Interviewer: The target is the lipopolysaccharide export protein LptC from Gammaproteobacteria: MSKRRWIGLLLIAVAALSWWLQRSAEPASQQVFEQMQHEPDYYMDEFELTSFNLAGKPAHKLYADNMKHYAHDGSVELERPHLVVFRDEDEFWDIRAESGRVLNGGETVLLQGEVIILRITSTSAEALQIYTSDLTVHPHVKYVETAAAVKIKDERGVTTAIGMRADLRQRRVALLSEVRGTYEPQSH

The starting design is a 67-residue minibinder: MSEEEPKYIARAKGYFEVENKNGRKVRVRVELYLDENGRVYVRATAEGAVPRRFVEAAAELLMLLAQ

Computed backbone of the complex, before any changes:
């Protein structure tokens, strides 16, 4: 390799680096701020959020021991999230996890650790309990999925599986593999 | 007669820690309200303690749950 070609490549690299540094160069305070973008830009303790329906009554309530917002990707982390979804006057869903993360402007919600989903109604016949360890929620399309082990308890018995997909609008649940059921006889 | 309160579709509440002039951490109670036009209103016990980015992120959470 000739020295002229090596020098030319070096000059091109230096020019590209200088140009890149000028475009990327920011005041030291901005650089420190960008390096701290993996830290929350704000947080709330004892976080509580309520949304309301058209009648002015609560539709959803979300609680968390801590909420952290991250500026670089707009994500939100929740400690011990607890979501209550009101369906009717006498029906609500109670959803709890050890941690949660809201991604992509709320298109994806991850619930992690022990995840417990309860359907609470005025009658025990419609009660439902779902236990899993990781749950992905797509709120806009009301779709829920997990690849983890799932345990579903209702008045008819207990069902276990590996993996689940649920369409909450159509009230359809698909269990993906290793589906096992144990049913209790109906009372006579 | 007084003006009616703005109709709002979501509300968030929580505590935020700030340092006062003496270097001590103080808890500030914050309330955020989202109206049907997408405007966010802030009420705080310690005035001026809420960063704008906090308001923007809480508004995103409010809008997520209001859908």
């Amino acid at each position: 390799m000739s020295k002229r070609r090596w020098i030319g490549l070096l000059l091109i690299a230096v020019a590209a680096l200088s140009w890149w540094l000028q475009r990327s160069a920011e005041p030291a305070s901005q650089q420190v701020f960008e390096q701290m973008q993996h830290e929350p830009d704000y947080y709330m303790d004892e976080f509580e959020l309520t949304s309301f329906n058209l009648a002015g009554k609560p539709a959803h309530k979300l609680y968390a021991d801590n909420m952290k917002h991250y500026a670089h990707d707009g994500s939100v982390e929740l400690e011990r999230p607890h979501l209550v979804v009101f369906r009717d006057e006498d029906e609500f869903w109670d959803i709890r996890a050890e941690s949660g993360r809201v991604l992509n402007g709320g298109e994806t919600v991850l619930l992690q650790g022990e995840v417990i989903i309860l359907r609470i109604t005025s009658t025990s016949a419609e009660a439902l309990q779902i236990y899993t360890s990781d749950l992905t929620v797509h709120p806009h399309v009301k779709y829920v999925e997990t690849a983890a082990a799932v345990k579903i308890k209702d008045e008819r018995g207990v069902t276990t599986a590996i993996g689940m997909r649920a369409d909450l609008r159509q009230r359809r649940v698909a269990l993906l593999s290793e589906v096992r059921g144990t049913y209790e006889p109906q009372s006579h | 007669m007084s003006e009616e309160e703005p109709k709002y579709i979501a509300r968030a509440k929580g505590y935020f820690e700030v340092e006062n002039k003496n270097g001590r951490k103080v808890r500030v109670r914050v309330e955020l309200y989202l109206d049907e036009n997408g405007r966010v209103y802030v009420r705080a016990t310690a005035e001026g303690a809420v960063p704008r980015r906090f308001v923007e992120a809480a508004a995103e959470l409010l809008m997520l749950l209001a859908q």

Where do they meet?

Designer: The binder's first strand pairs, backbone to backbone, with the target strand running from about Y42 to F52. A binder helix lies alongside, against target residues including Y42, M44, F47 and L49. All structures here are computed, and effects on binding are inferred from those models rather than measured.

Interviewer: The first step is K7Q with R11Q. Binder K7 has no steady contact, while R11 pairs with target T50 and rests on F52. What happens?

Designer: Predicted binding is about the same, so the starting design stays. The pose shifts, but Q11 keeps both contacts and Q7 grazes target G56. A backbone hydrogen bond presumably has little need of arginine's charge.

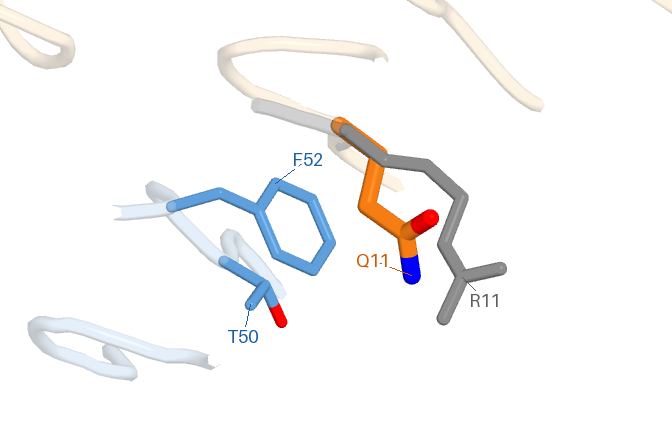
R11Q beside target T50 and F52, with the old side chain gray, the new one orange and target residues blue. The close-ups each come from a single predicted structure, whose polar contacts are dashed; the description keeps to bonds found in a majority of the models.

Interviewer: What about K13R with Y15F? Binder K13 pairs with target E48, and Y15 pairs with D45 and leans on E46.

Designer: No real change is expected, and neither is kept. Both backbone bonds survive, and F15 lies where the tyrosine did, so the hydroxyl seems dispensable.

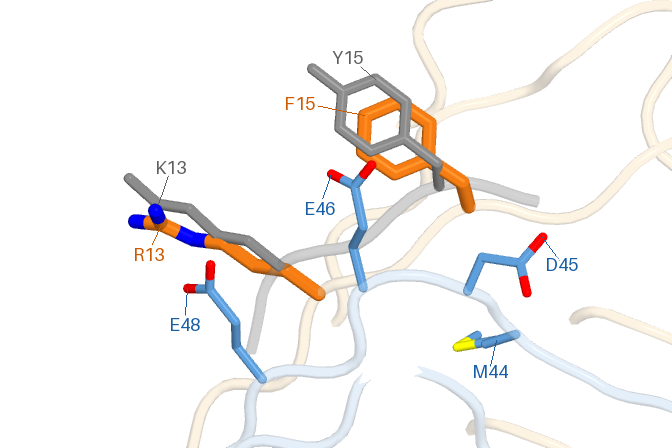
Y15F and K13R with target M44, D45, E46 and E48.

Interviewer: And K13R with G14K? Binder G14 makes only faint contact with target M44 through F47.

Designer: This is expected to be a weaker binder and is dropped. The model finds no reliable placement for it. Since R13 is tolerated in the previous step, I suspect the lysine, which may not fit where glycine sits.

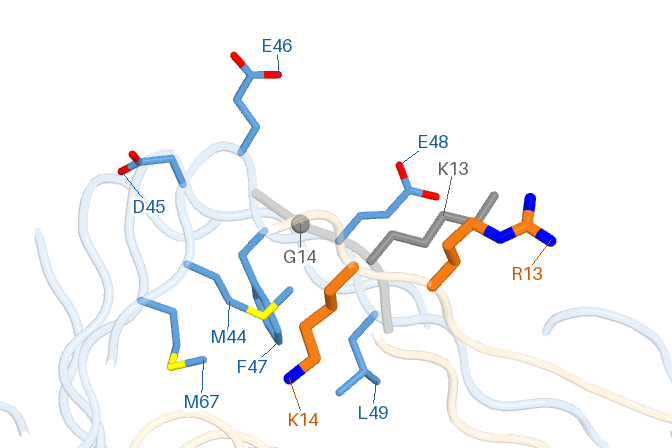
G14K and K13R, laid onto the earlier pose, with target M44 through L49 and M67.

Interviewer: Next come E17Q and F54A. Binder E17 rests on target Y43, near the like-charged D45, and binder F54 lies against Y42 and M44.

Designer: Predicted binding holds level, and the start remains. Q17 hydrogen-bonds to target D45 and E46, while A54 hardly reaches its neighbours. The strand pairing slips by two residues, so this is a different arrangement and says little about either edit.

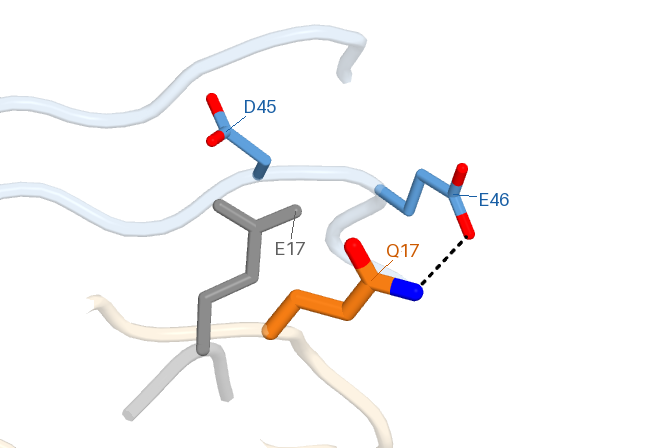
E17Q with target D45 and E46, the old binder laid onto the new pose.

Interviewer: What does I9V do? Binder I9 pairs with target F52.

Designer: It makes no appreciable predicted difference and is left out. Valine also suits a strand and keeps the backbone bond.

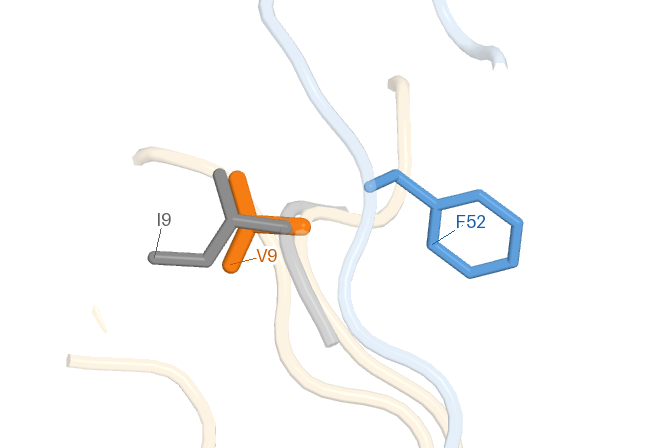
I9V beside target F52.

Interviewer: Then Y8T with R27K? Binder Y8 brushes target F52, and R27 forms a salt bridge with E46.

Designer: The expected binding is similar, and neither is adopted. T8 still brushes F52, while K27 loses the bridge, which therefore seems inessential here.

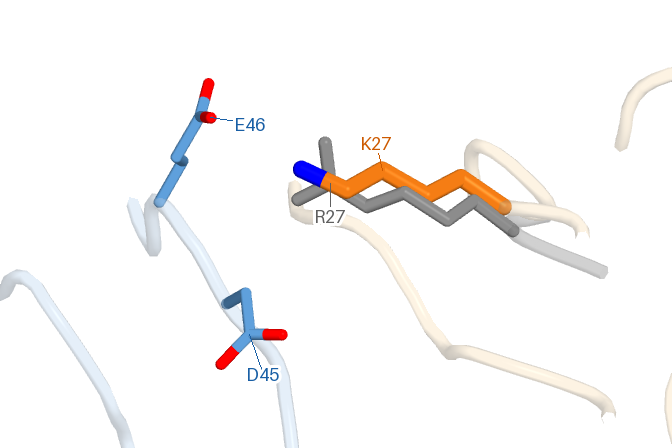
R27K with target D45 and E46.

Interviewer: How does F54L fare, at the binder's contact with target Y42 and M44?

Designer: It is predicted to bind about as well, so the start stands. Leucine covers both residues, suggesting that a ring is unnecessary.

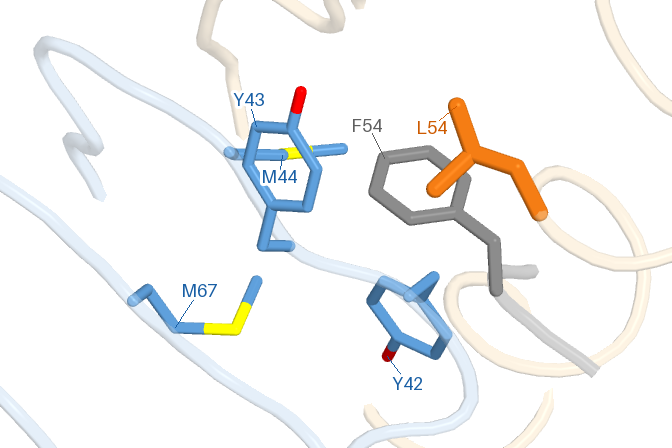
F54L with target Y42, Y43, M44 and M67.

Interviewer: Take Y15V with R53W. Binder Y15 sits over target D45 and E46, and R53, on the helix, touches target F33.

Designer: The pair is predicted to boost binding greatly and becomes the best design so far. W53 lies against target Y42, V15 keeps its backbone bond, and binder R27 and R29 form salt bridges with D45 and E46. Tryptophan offers a broad face to tyrosine, and valine may leave the arginines more room, but this step cannot divide the credit.

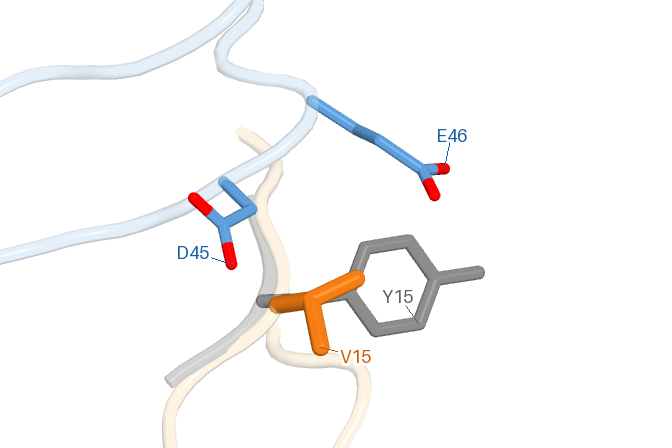
Y15V with target D45 and E46.

Interviewer: On that design, what about V15Y with L64M? Binder V15 pairs with target D45, and L64 touches target V102 and G105.

Designer: Predicted binding is essentially unchanged, and neither is kept. M64 also reaches target V76 and G106, while binder R29 loses its bridge. Restoring tyrosine at no net cost hints that W53 matters more than V15, though M64 could be compensating.

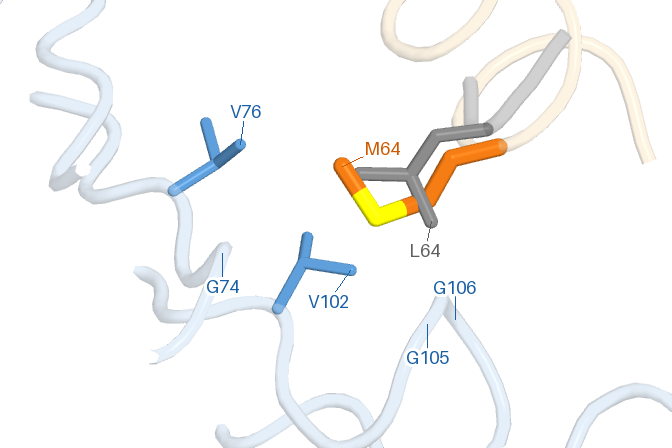
L64M with target G74, V76, V102, G105 and G106.

Interviewer: And G14A with A66F? Binder G14 skims target M44 through F47, and A66 skims L49, S51 and H60.

Designer: Together they are predicted to diminish binding sharply and are discarded. A14 meets target M44 and F66 meets L49, but the pose moves, pulling binder A12 off F47 and L49, and W53 off Y42. Added bulk at either position could be responsible.

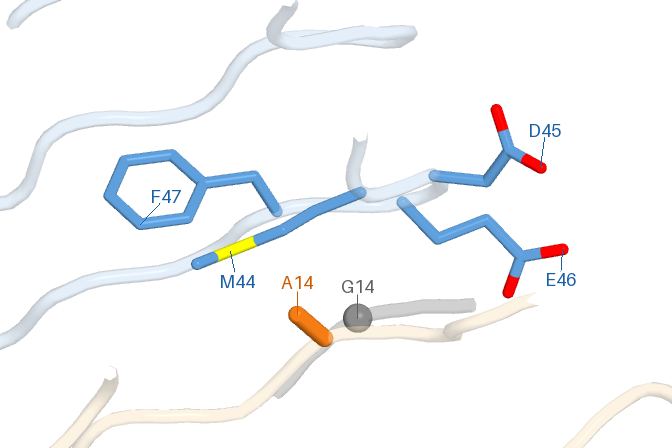
G14A with target M44 through F47, the old binder laid onto the new pose.

Interviewer: What about K7R with K13V? Binder K7 now hydrogen-bonds to the backbone of target L54, and K13 pairs with E48.

Designer: A weaker binder is expected, so both are set aside. R7 loses that hydrogen bond. V13 keeps its pairing but removes a positive charge beside the acidic E48. Either might contribute.

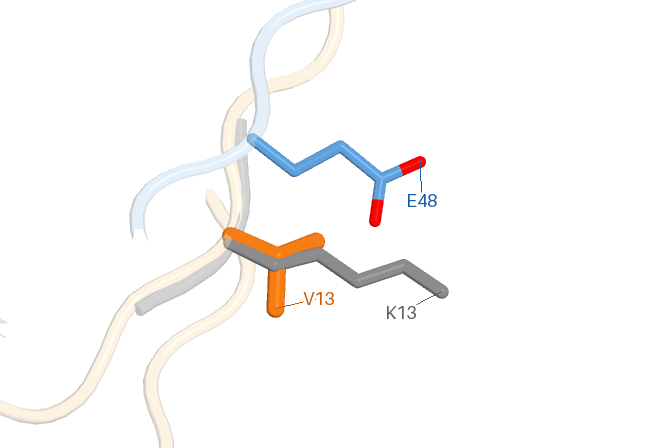
K13V beside target E48.

Interviewer: Now F16I, where binder F16 lightly touches target Y42, Y43 and M44.

Designer: The prediction is much the same, and the edit is not taken up. Isoleucine makes similarly light contact with Y43 and M44, so the ring apparently adds little.

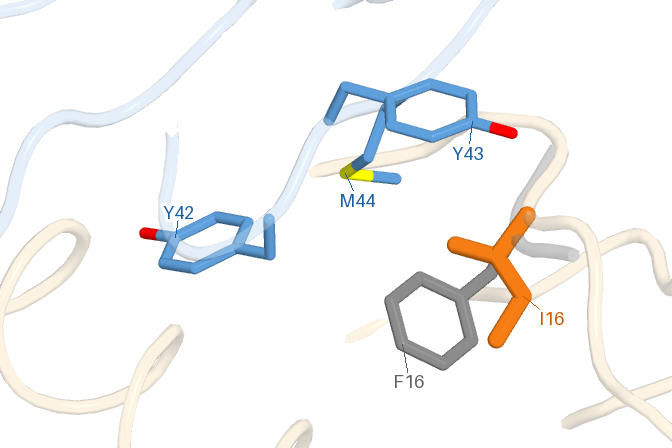
F16I with target Y42, Y43 and M44.

Interviewer: How about I9V with A57G? Binder I9 pairs with target F52, and A57 sits against Y42.

Designer: These are predicted to diminish binding and are dropped. V9 keeps its bond, while G57 scarcely reaches Y42. As I9V alone is neutral on the starting design, glycine is the likelier cause: it removes a contacting methyl group and tends to loosen helices.

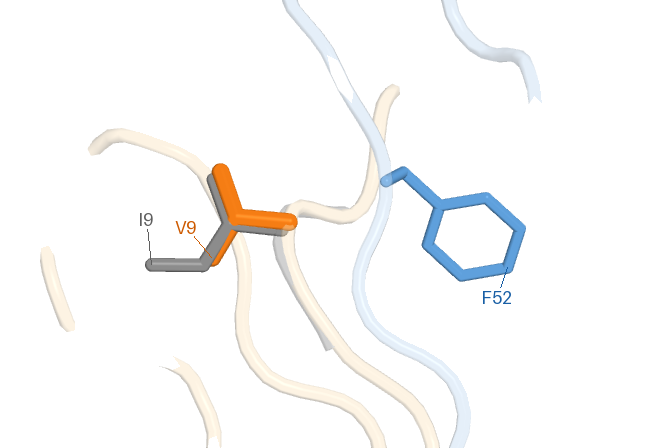
I9V next to target F52.

Interviewer: And L61R? Binder L61 currently rests on target Y42 and M67.

Designer: That is expected to be a far weaker binder, and leucine stays. R61 hydrogen-bonds with target Y42, but the pose shifts, and binder A12 and W53 lose their packing. This largely hydrophobic patch probably accommodates a charge poorly.

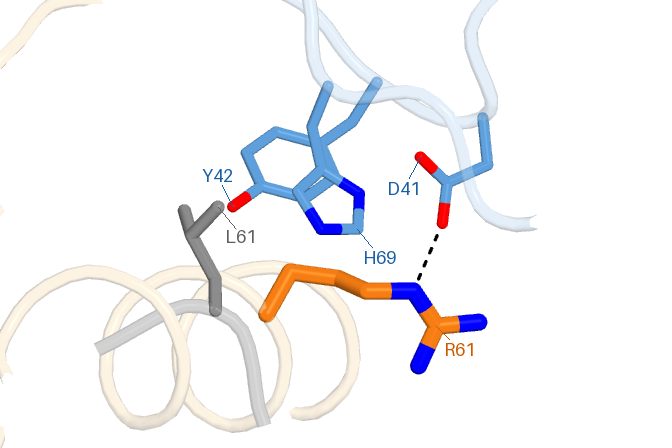
L61R with target D41, Y42 and H69, the old binder laid onto the new pose.

Interviewer: What does A12M do? Binder A12 faces target F47 and L49.

Designer: It is predicted to boost binding, giving a new best design so far. M12 contacts the same residues, while binder F54 regains target M44 and L61 reaches V76. The longer, flexible side chain plausibly fills hydrophobic space that alanine leaves open.

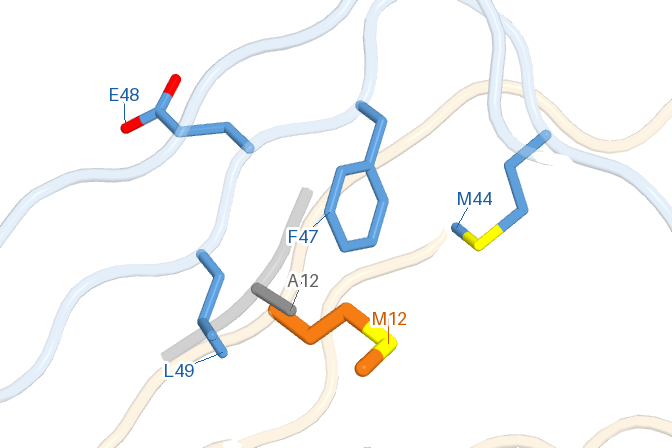
A12M with target M44, F47, E48 and L49, the old binder laid onto the new pose.

Interviewer: With M12 in place, what about E17T and L62M? Binder E17 hydrogen-bonds to target Y43, and binder L62 grazes target L49.

Designer: Expected binding stays about level, and neither carries forward. T17 touches Y43 without the hydrogen bond, while M62 packs against L49. A loss and a gain may cancel, or both may be minor.

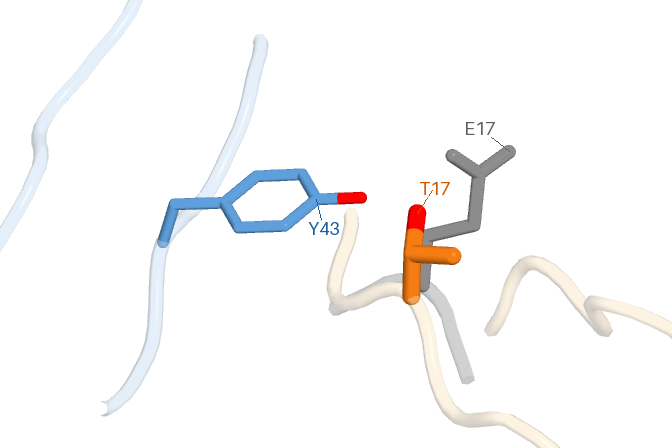
E17T beside target Y43.

Interviewer: And F16E? Binder F16 is in slight contact with target Y42 and Y43.

Designer: The variant is expected to be a weaker binder and is rejected. E16 just brushes Y43, so the contacts explain little. Since isoleucine is tolerated, the position may need hydrophobic character, or a negative charge may sit badly near the acidic target strand.

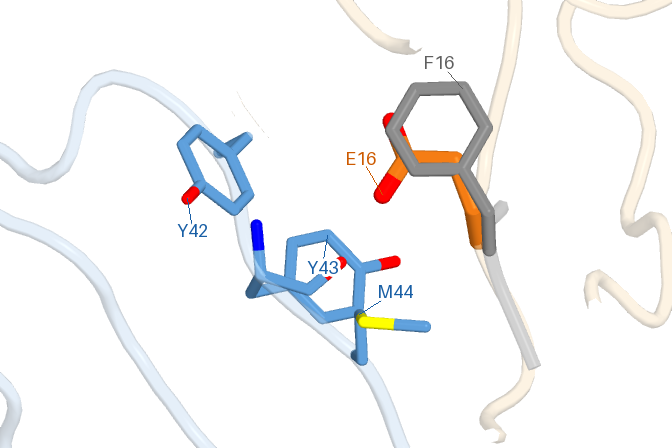
F16E with target Y42, Y43 and M44.

Interviewer: What about F16I with Y33L? Binder F16 skirts target Y42 and Y43, and binder Y33, on the second strand, has no steady target contact.

Designer: This pair is predicted to boost binding and is kept. I16 lightly touches target Y43 and M44, and L33 stays off the target, so the contacts do not explain the gain. F16I alone is neutral before M12 arrives, which suggests an indirect effect of L33 or of the combination.

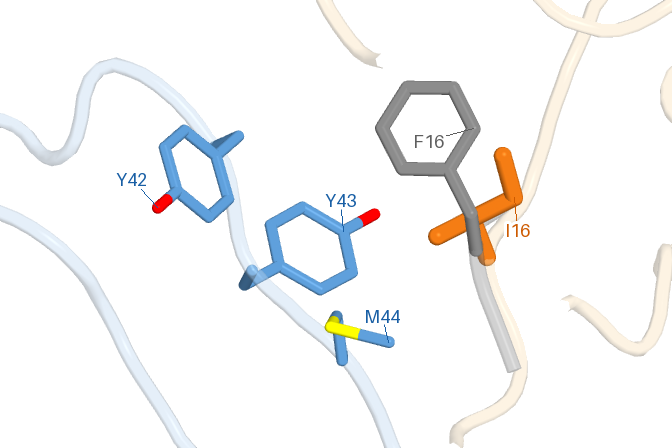
F16I beside target Y42, Y43 and M44.

Interviewer: Which design is best overall?

Designer: That one, with A12M, Y15V, F16I, Y33L and R53W. It is expected to be a much stronger binder than the start, and its interface is modelled with confidence: MSEEEPKYIARMKGVIEVENKNGRKVRVRVELLLDENGRVYVRATAEGAVPRWFVEAAAELLMLLAQ

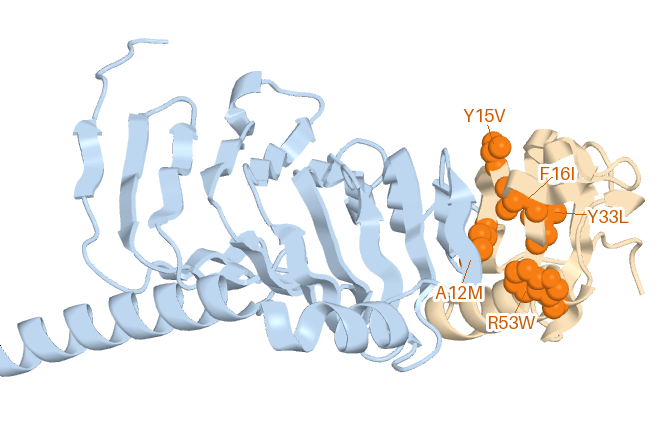
The final complex, target pale blue and binder pale orange, with side chains that differ from the start as orange spheres.

Interviewer: So what does this target want from a binder?

Designer: The predictions favor a strand whose positions 9, 11, 13 and 15 pair with target F52, T50, E48 and D45, with some freedom of side chain. Beside it they favor hydrophobic packing: methionine at binder 12 against target M44, F47 and L49, tryptophan at 53 and alanine at 57 against Y42, and leucine at 61 near H69 and V76. Binder 54 accepts phenylalanine or leucine, and 16 phenylalanine or isoleucine. Binder arginines 27 and 29 complement target D45 and E46, though single bridges seem expendable.

The clearest things to avoid are arginine at binder 61 and glutamate at 16. On evidence from paired edits only, the predictions also favor keeping glycine at 14, a small residue at 66 and the lysines at 7 and 13, and avoiding glycine at 57.